A methionine at the start of a helix, with a lysine and an arginine close behind it, marked this site on a pyridoxamine 5'-phosphate oxidase N-terminal domain-containing protein. The binder was a 113-residue nanobody. All structures and binding outcomes here were computed, and none came from an assay.

Target sequence: MTTTHNWASFENQEPEFAAIVRARFAQYPHHVLGTLRRDGSPRLTGLNVDIRGGELWLGMMPGSMKARDLQRDPRFALHTNPGAGEEMPDGDARISGRAIELLDPPELHRYAEETETPHPFHLFHADLTEVVHTGIDGDDLVVRTWTPAHGLHTFRRGNDDEPPREESPTTPTD

Starting nanobody: QVQLQESGGGLVQAGGSLRLSCAASGNTFGLYEMGWYRQAPGKEREFVAAIDLGGDTYYADSVKGRFTISRDNAKNTVYLQMNSLKPEDTAVYYCASSDMYYWGQGTQVTVSS

Predicted complex (target, then binder):
């Protein structure tokens, strides 16, 4: 049975793809997070993320609504900052997963010292379920999707009505 | 970069009211969840209230029913109406973006008995 898959697990499986995704998140400090309200409707917020020590960290102010959402329902989606639009030639990335709150006081203290984050705060690390990069190569839209169960798959769609095509030697599933 | 400027603090007698304002300026794109925090002498900064872009609100138990957070998105301003003030509410009050990027300078609220 598959358990959890942190950043290190993803990165060890797909080091070159992880580097591409890391670079997209590194281009701007804050990004867009989707969480679920009590009634299941989506909430969009901003946050910094931090890839450190094999984890994707989501830090939040105490009492924030996004932290309360994740404490109730850990499912999240995270999308890179689009920047000024046309200034993103290397595409964008998104990550879906489940947020696991770090509650251990010694570990919180250590994280705060390393990152100079003032107490108190909420801190979550991610159990990744999907990582996607979308970019343009010539006239083609190229979508790369990783999941723990299926690994990395690449689909290419031309600038027309034709359906996306799976690429070799990486042969993505539909 | 966004700047957050608090105003409206001061001295008030117990039972009185104050209204704090937080005006956001500069790059205000992405001000989704805004909040008020406070720090009394010798204590850690604590959560008071939060409001998201759509108007949903949450309050700390210690202020629920007495304080009201609101926002005017056209003016990029967040408010904290503080009623039935108690000496225990004495603190520096900080406006903040919920994403931990931007804190205001703080405004002192002092409630005398």
């Amino acid at each position: 049975m598959t358990t959890t898959h942190n950043w290190a697990s993803f990165e060890n499986q797909e080091p070159e793809f992880a580097a591409i995704v890391r670079a997209r998140f590194a281009q701007y400090p804050h990004h867009v997070l989707g969480t679920l309200r009590r009634d299941g409707s989506p909430r969009l917020t901003g946050l910094n993320v931090d890839i450190r020590g094999g984890e994707l960290w989501l830090g939040m102010m105490p009492g924030s609504m996004k932290a309360r959402d994740l404490q109730r329902d850990p499912r999240f989606a995270l999308h890179t900052n689009p920047g000024a639009g046309e200034e993103m030639p290397d595409g964008d990335a998104r990550i879906s997963g489940r947020a696991i709150e770090l509650l251990d006081p010694p570990e919180l203290h250590r994280y705060a010292e390393e990152t100079e984050t003032p107490h108190p705060f909420h801190l979550f690390h991610a159990d990744l379920t999907e990582v996607v990069h979308t970019g343009i190569d010539g006239d083609d839209l190229v979508v790369r999707t990783w999941t723990p169960a299926h690994g990395l798959h690449t689909f290419r769609r031309g600038n027309d009505d034709e359906p996306p095509r799976e690429e070799s030697p990486t042969t993505p599933t539909d | 970069q966004v700047q957050l400027q608090e105003s409206g603090g001061g001295l008030v007698q117990a039972g009185g009211s104050l209204r704090l304002s937080c005006a956001a300026s500069g790059n205000t794109f992405g001000l989704y969840e805004m909040g008020w925090y406070r720090q009394a002498p010798g204590k850690e900064r604590e959560f008071v209230a939060a409001i998201d872009l759509g108007g949903d609100t949450y309050y700390a138990d210690s202020v629920k029913g007495r304080f009201t957070i609101s926002r005017d998105n056209a003016k990029n301003t967040v408010y904290l109406q503080m009623n039935s003030l108690k000496p225990e509410d004495t603190a520096v009050y900080y406006c903040a973006s919920s994403d931990m990027y931007y804190w205001g300078q703080g405004t002192q609220v002092t409630v005398s008995s």

Numbering ran sequentially along each chain, without an antibody scheme. In the starting model, binder E33 in CDR1 hydrogen-bonded to the backbone of that methionine, target M65. Binder D52 and D56 in CDR2 formed salt bridges with target R37 and R43, while framework residues Y37, F47 and W103 covered the target's M61–G63 loop. Each mutant was compared with the template, the best design up to that point.

Evaluated D99Y in CDR3. This mutant was predicted to bind more weakly than the template. The aspartate had rested against target G46, whereas the tyrosine reached target G59, M60, T117 and F121, and binder A96 lost touch with target M61. The ring's broader contact may not have made up for removing a negative charge from a basic site. The substitution was dropped.

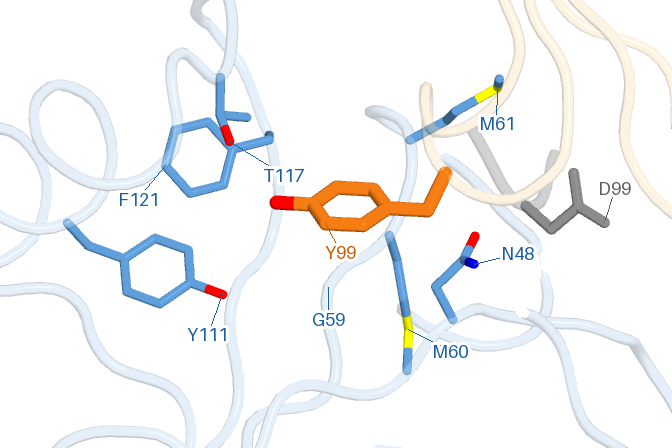
D99Y near target M60, T117 and F121, with the old side chain gray, the new one orange and target residues blue. Only one of the repeated predictions is pictured each time, with dashes for its possible hydrogen bonds; the text counts only contacts that most of the models share.

Within CDR3, Y101R decreased the binder's predicted affinity. The tyrosine had only grazed target N48. Arginine made fuller contact there, but binder A96 and W103 both came away from target M61, which may have been the greater cost. The template stayed unchanged.

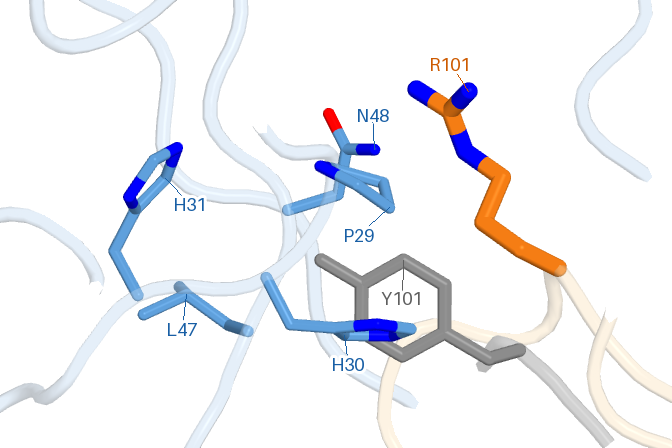
Y101R with target H30, L47 and N48.

Computed affinity following Y32M+I51L+Y58N increased. In CDR1, methionine kept the tyrosine's contact with target T45, and in CDR2, position 51 remained at the fringe of target M65. Y58, also in CDR2, had simply leaned on target R68; asparagine kept that contact and added hydrogen bonds to R68 and the target G63 backbone. Binder S98 and D99 also gained bonds to the backbone of target M61 and N48, respectively. The amide at 58 was a plausible contributor, but this comparison could not separate the substitutions. All three entered the template.

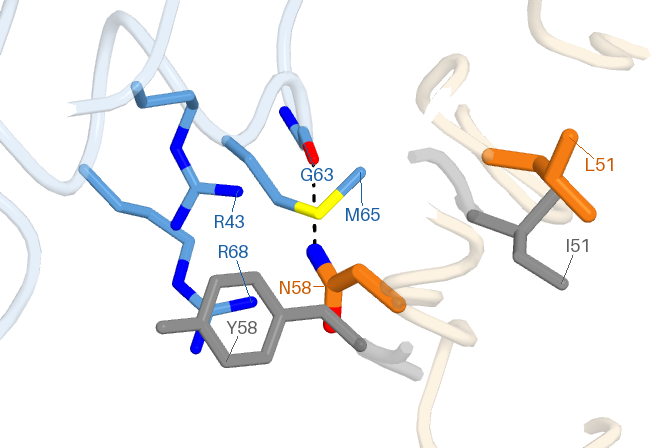
Y58N and I51L with target R43, G63, M65 and R68.

The N58L mutant showed far poorer predicted binding. Leucine is close to asparagine in size and still touched target G63 and R68, but its side chain could hydrogen-bond to neither. Binder E33 also lost its hold on target S64 and M65, while binder G30 and L31 picked up contacts at target G46. The missing amide may thus have unsettled more than its own neighborhood. N58 was kept.

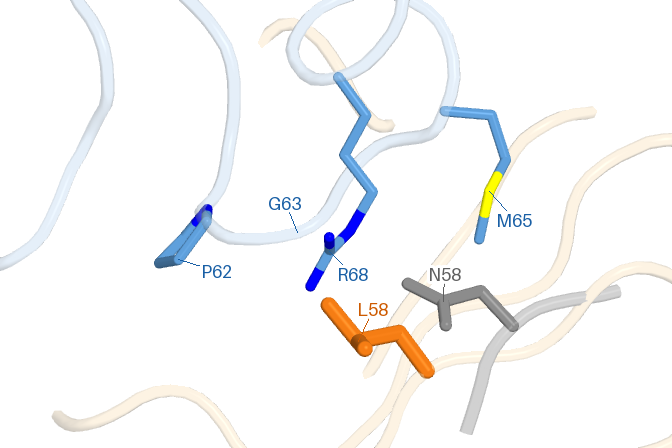
N58L beside target G63, M65 and R68.

Evaluated E33I. The modelled binding was much weaker than the template's. Glutamate had lain against target S64 and M65, bonded to the M65 backbone and formed a salt bridge with target K66. Isoleucine could supply neither polar interaction, a likely reason for the loss, though the mutant could not be placed reliably enough to read its contacts. E33 stayed.

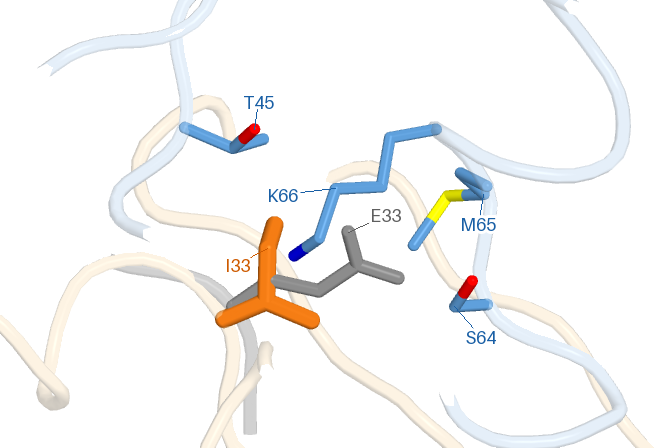
E33I laid onto the earlier design's pose, with target S64, M65 and K66.

N58Y, a return to the starting residue, sharply decreased predicted affinity. Tyrosine touched only target G63, giving up the hydrogen bond to its backbone and all contact with target R68. Together with the leucine result, this suggested that the template depended on the small amide at this stage, and it was retained.

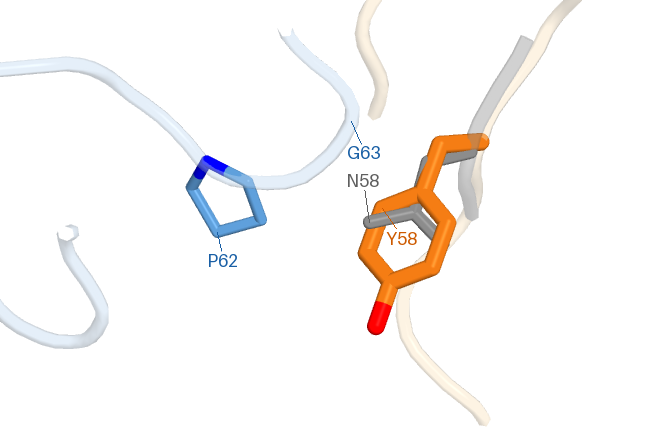
N58Y near target P62 and G63, with the old binder laid onto the new pose.

Predicted affinity rose following S98M in CDR3. Serine had hydrogen-bonded to target K66 and, backbone to backbone, to target M61. Methionine instead lay against target M61 and S64 and bonded to K66 through its own backbone. The pose shifted: binder D99 left target L47 and N48 for a hydrogen bond to the G46 backbone and a salt bridge with K66. Both the added nonpolar contact and the reseated aspartate could have helped. This mutant became the template.

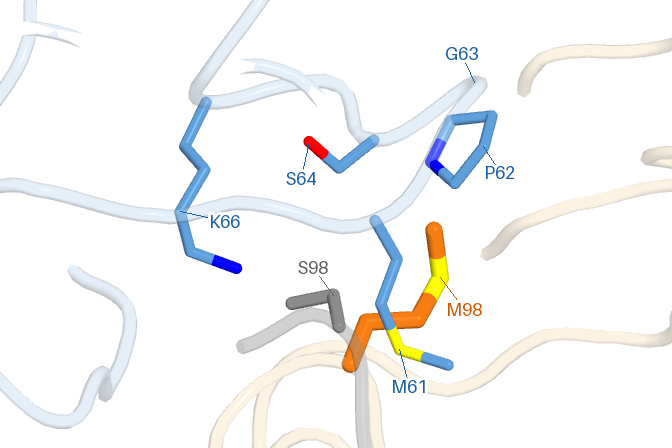
S98M with target M61, S64 and K66.

The N27D+F29Y+S97D mutant showed essentially unchanged predicted binding. In CDR1, position 27 lost its hydrogen bond to target H30. F29 had contacted target H30, V32, N81 and P82, but tyrosine only brushed N81. Position 97 in CDR3 stayed marginal to target M61, and binder Y101 gained contact with target G59. The CDR1 contacts given up may have been worth little, although opposing effects could have cancelled. None of these substitutions was adopted.

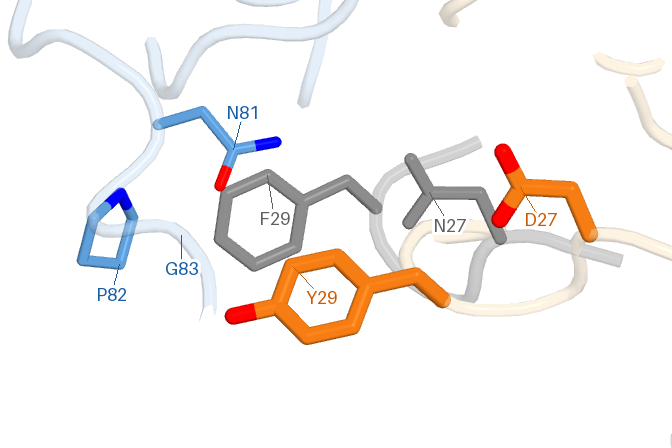
F29Y and N27D near target N81, P82 and G83, with the old binder laid onto the new pose.

Evaluated E33D+D56N+Y101G. This mutant was expected to bind far more weakly. The shorter acid at 33 kept the salt bridge with target K66 but lost target S64 and M65. Neutral N56 touched M65 and no longer paired with target R37 and R43. Y101, which by now lay across target M60, M61, T117, P118 and F121 and bonded to the P118 backbone, gave way to a glycine with no stable contact. The binder took a different pose, and no one substitution could be blamed. The template stood.

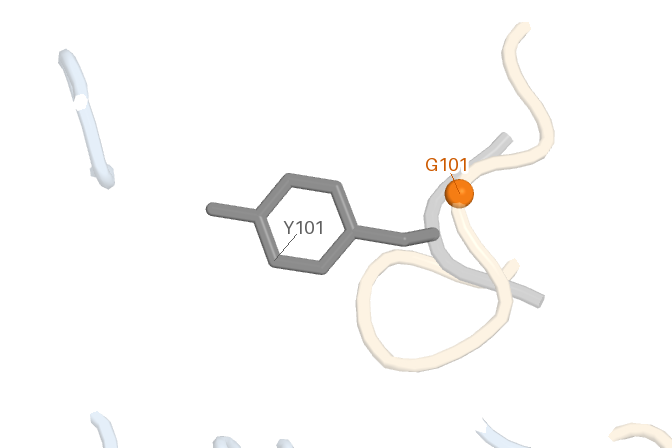
Y101G with the old binder laid onto the new pose and no target residue close enough to be drawn.

N58Y, now in the template carrying M98, did not appreciably alter predicted affinity. The hydrogen bonds to target G63 and R68 disappeared again, but this time the ring preserved the asparagine's contacts with target M65 and R68. The shifted pose may have accommodated tyrosine better, so the value of the amide appeared to depend on the rest of the binder. N58 remained.

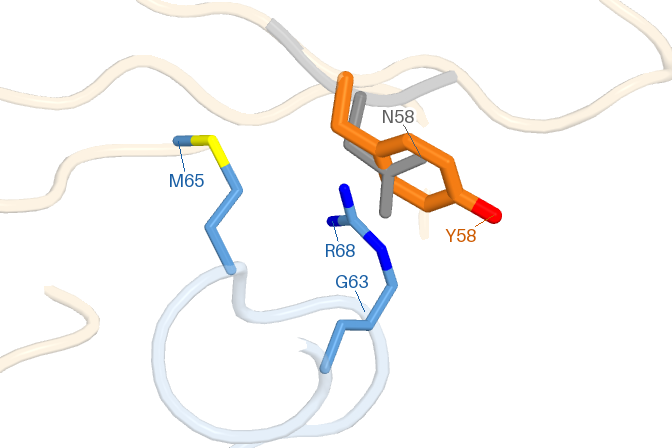
N58Y against target G63, M65 and R68.

Computed affinity following Y101I was maintained. Isoleucine kept target M60 and M61 and added G59, while losing T117, F121 and the bonded contact with P118. Binder W103 moved against target P118, and binder D99 gained a backbone bond with target N48. A smaller hydrophobic side chain apparently sufficed when its neighbors compensated. The template kept tyrosine.

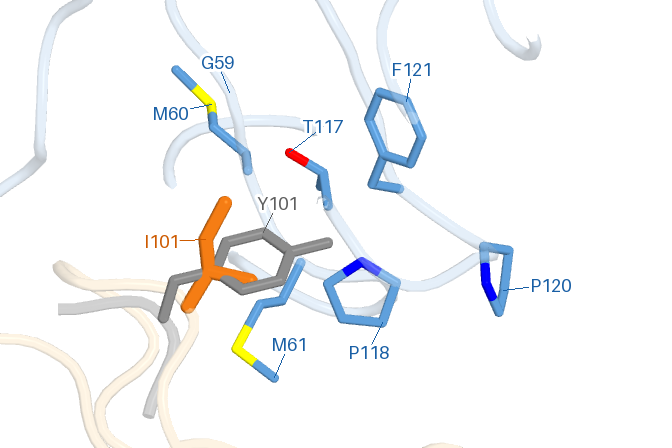
Y101I among target M60, M61, T117, P118 and F121.

The F29L mutant showed about the same predicted binding. Leucine held on to target V32 and N81 but lost H30 and P82, and binder M32 gained contact with target L44. This patch did not seem to require an aromatic ring. With no gain, F29 stayed.

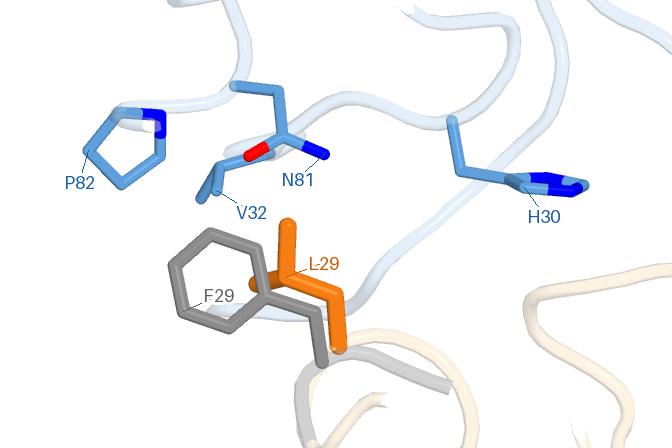
F29L with target H30, V32, N81 and P82.

Evaluated L51I, which restored the starting residue. This mutant was predicted to bind more strongly. Both isomers made only glancing contact with target M65, so the contacts did not explain the gain. Beta-branched isoleucine may have supported CDR2 better from within. The result also suggested that I51L had not driven the earlier combined improvement. I51 went into the template.

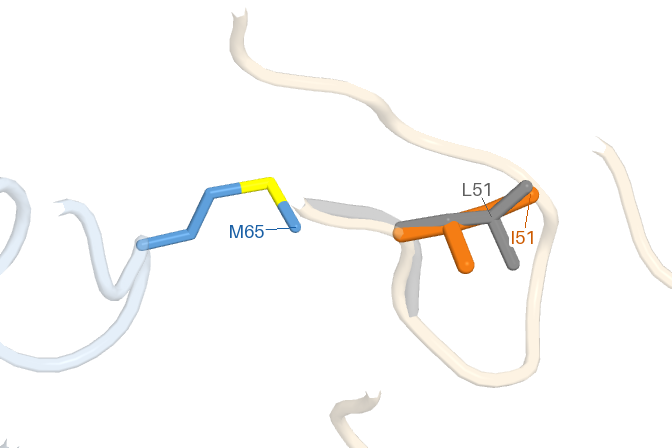
L51I next to target M65.

F29M left predicted affinity about where it was. In this template phenylalanine touched target V32 and P82, and methionine kept only V32. As with leucine, losing part of this contact had little apparent cost. The substitution was not carried forward.

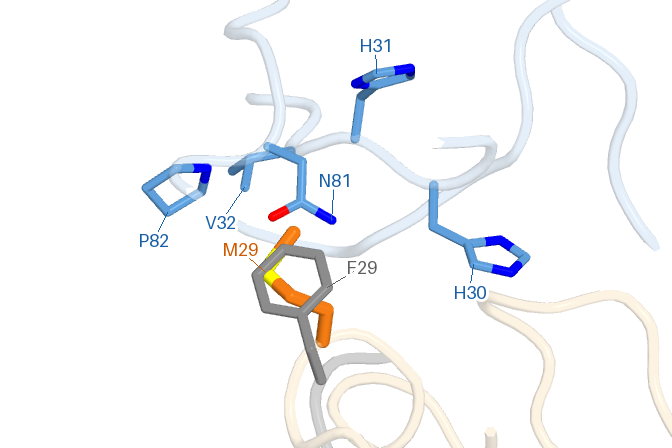
F29M near target H30, V32, N81 and P82.

Modelled affinity fell steeply following D99E. Glutamate still touched target G46 but lost both the hydrogen bond to its backbone and the salt bridge with target K66. Binder M98 also lost its bond to K66, and binder N58 came off target M65, although binder Y101 gained a bond to the target M60 backbone. Since the charge was unchanged, the extra methylene probably put the carboxylate out of register with its partners. D99 was kept.

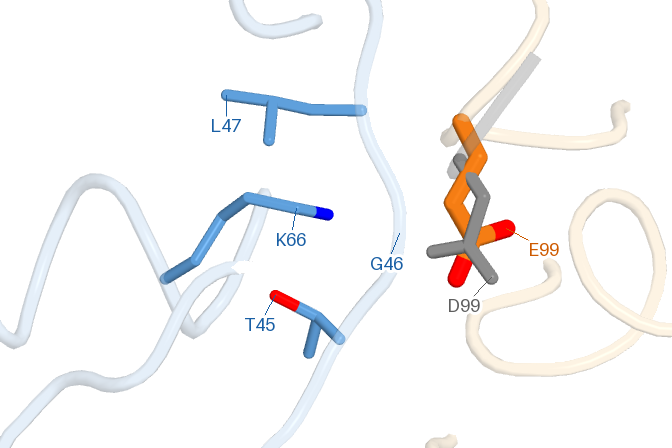
D99E with target T45, G46, L47 and K66.

The best design overall was the L51I mutant, which differed from the start by Y32M+Y58N+S98M. It was predicted to bind far better than the starting nanobody, with a confidently modelled interface.

Final nanobody: QVQLQESGGGLVQAGGSLRLSCAASGNTFGLMEMGWYRQAPGKEREFVAAIDLGGDTNYADSVKGRFTISRDNAKNTVYLQMNSLKPEDTAVYYCASMDMYYWGQGTQVTVSS

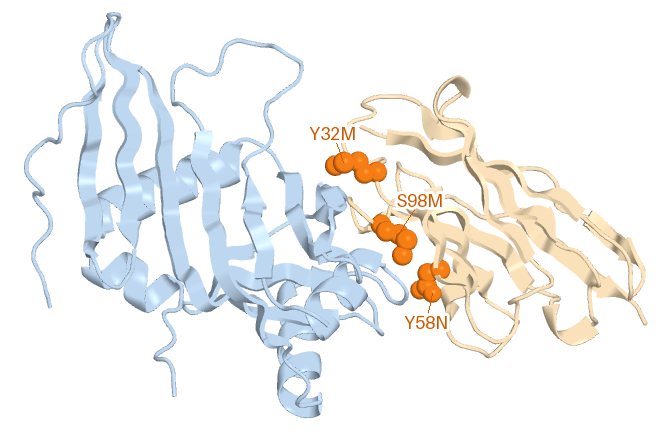
The final complex, with the target pale blue, the binder pale orange and the side chains that differ from the start as orange spheres.

The predictions favored a binder that met the target's basic residues with well-placed acids. Binder E33 and D99 both paired with target K66 while bonding to the target backbone, at M65 and G46 respectively. Binder D52 and D56 paired with target R37 and R43, though neither was changed alone. Around target M61 the models favored nonpolar surface: methionine at binder 98, tyrosine or isoleucine at 101, and the untested framework aromatics Y37, F47 and W103 along the adjoining loop.

Asparagine was the most dependable choice at binder 58, bridging target G63 and R68, with tyrosine tolerated only once M98 was present. Isoleucine was preferred at 51, position 29 accepted several hydrophobic side chains, and M32 covered target T45 without its own contribution being isolated. The changes to avoid, by these predictions, were isoleucine in place of the acid at 33, a longer acid or an aromatic ring at 99, leucine at 58, arginine at 101, and the combination that shortened 33, neutralized 56 and removed the side chain of 101.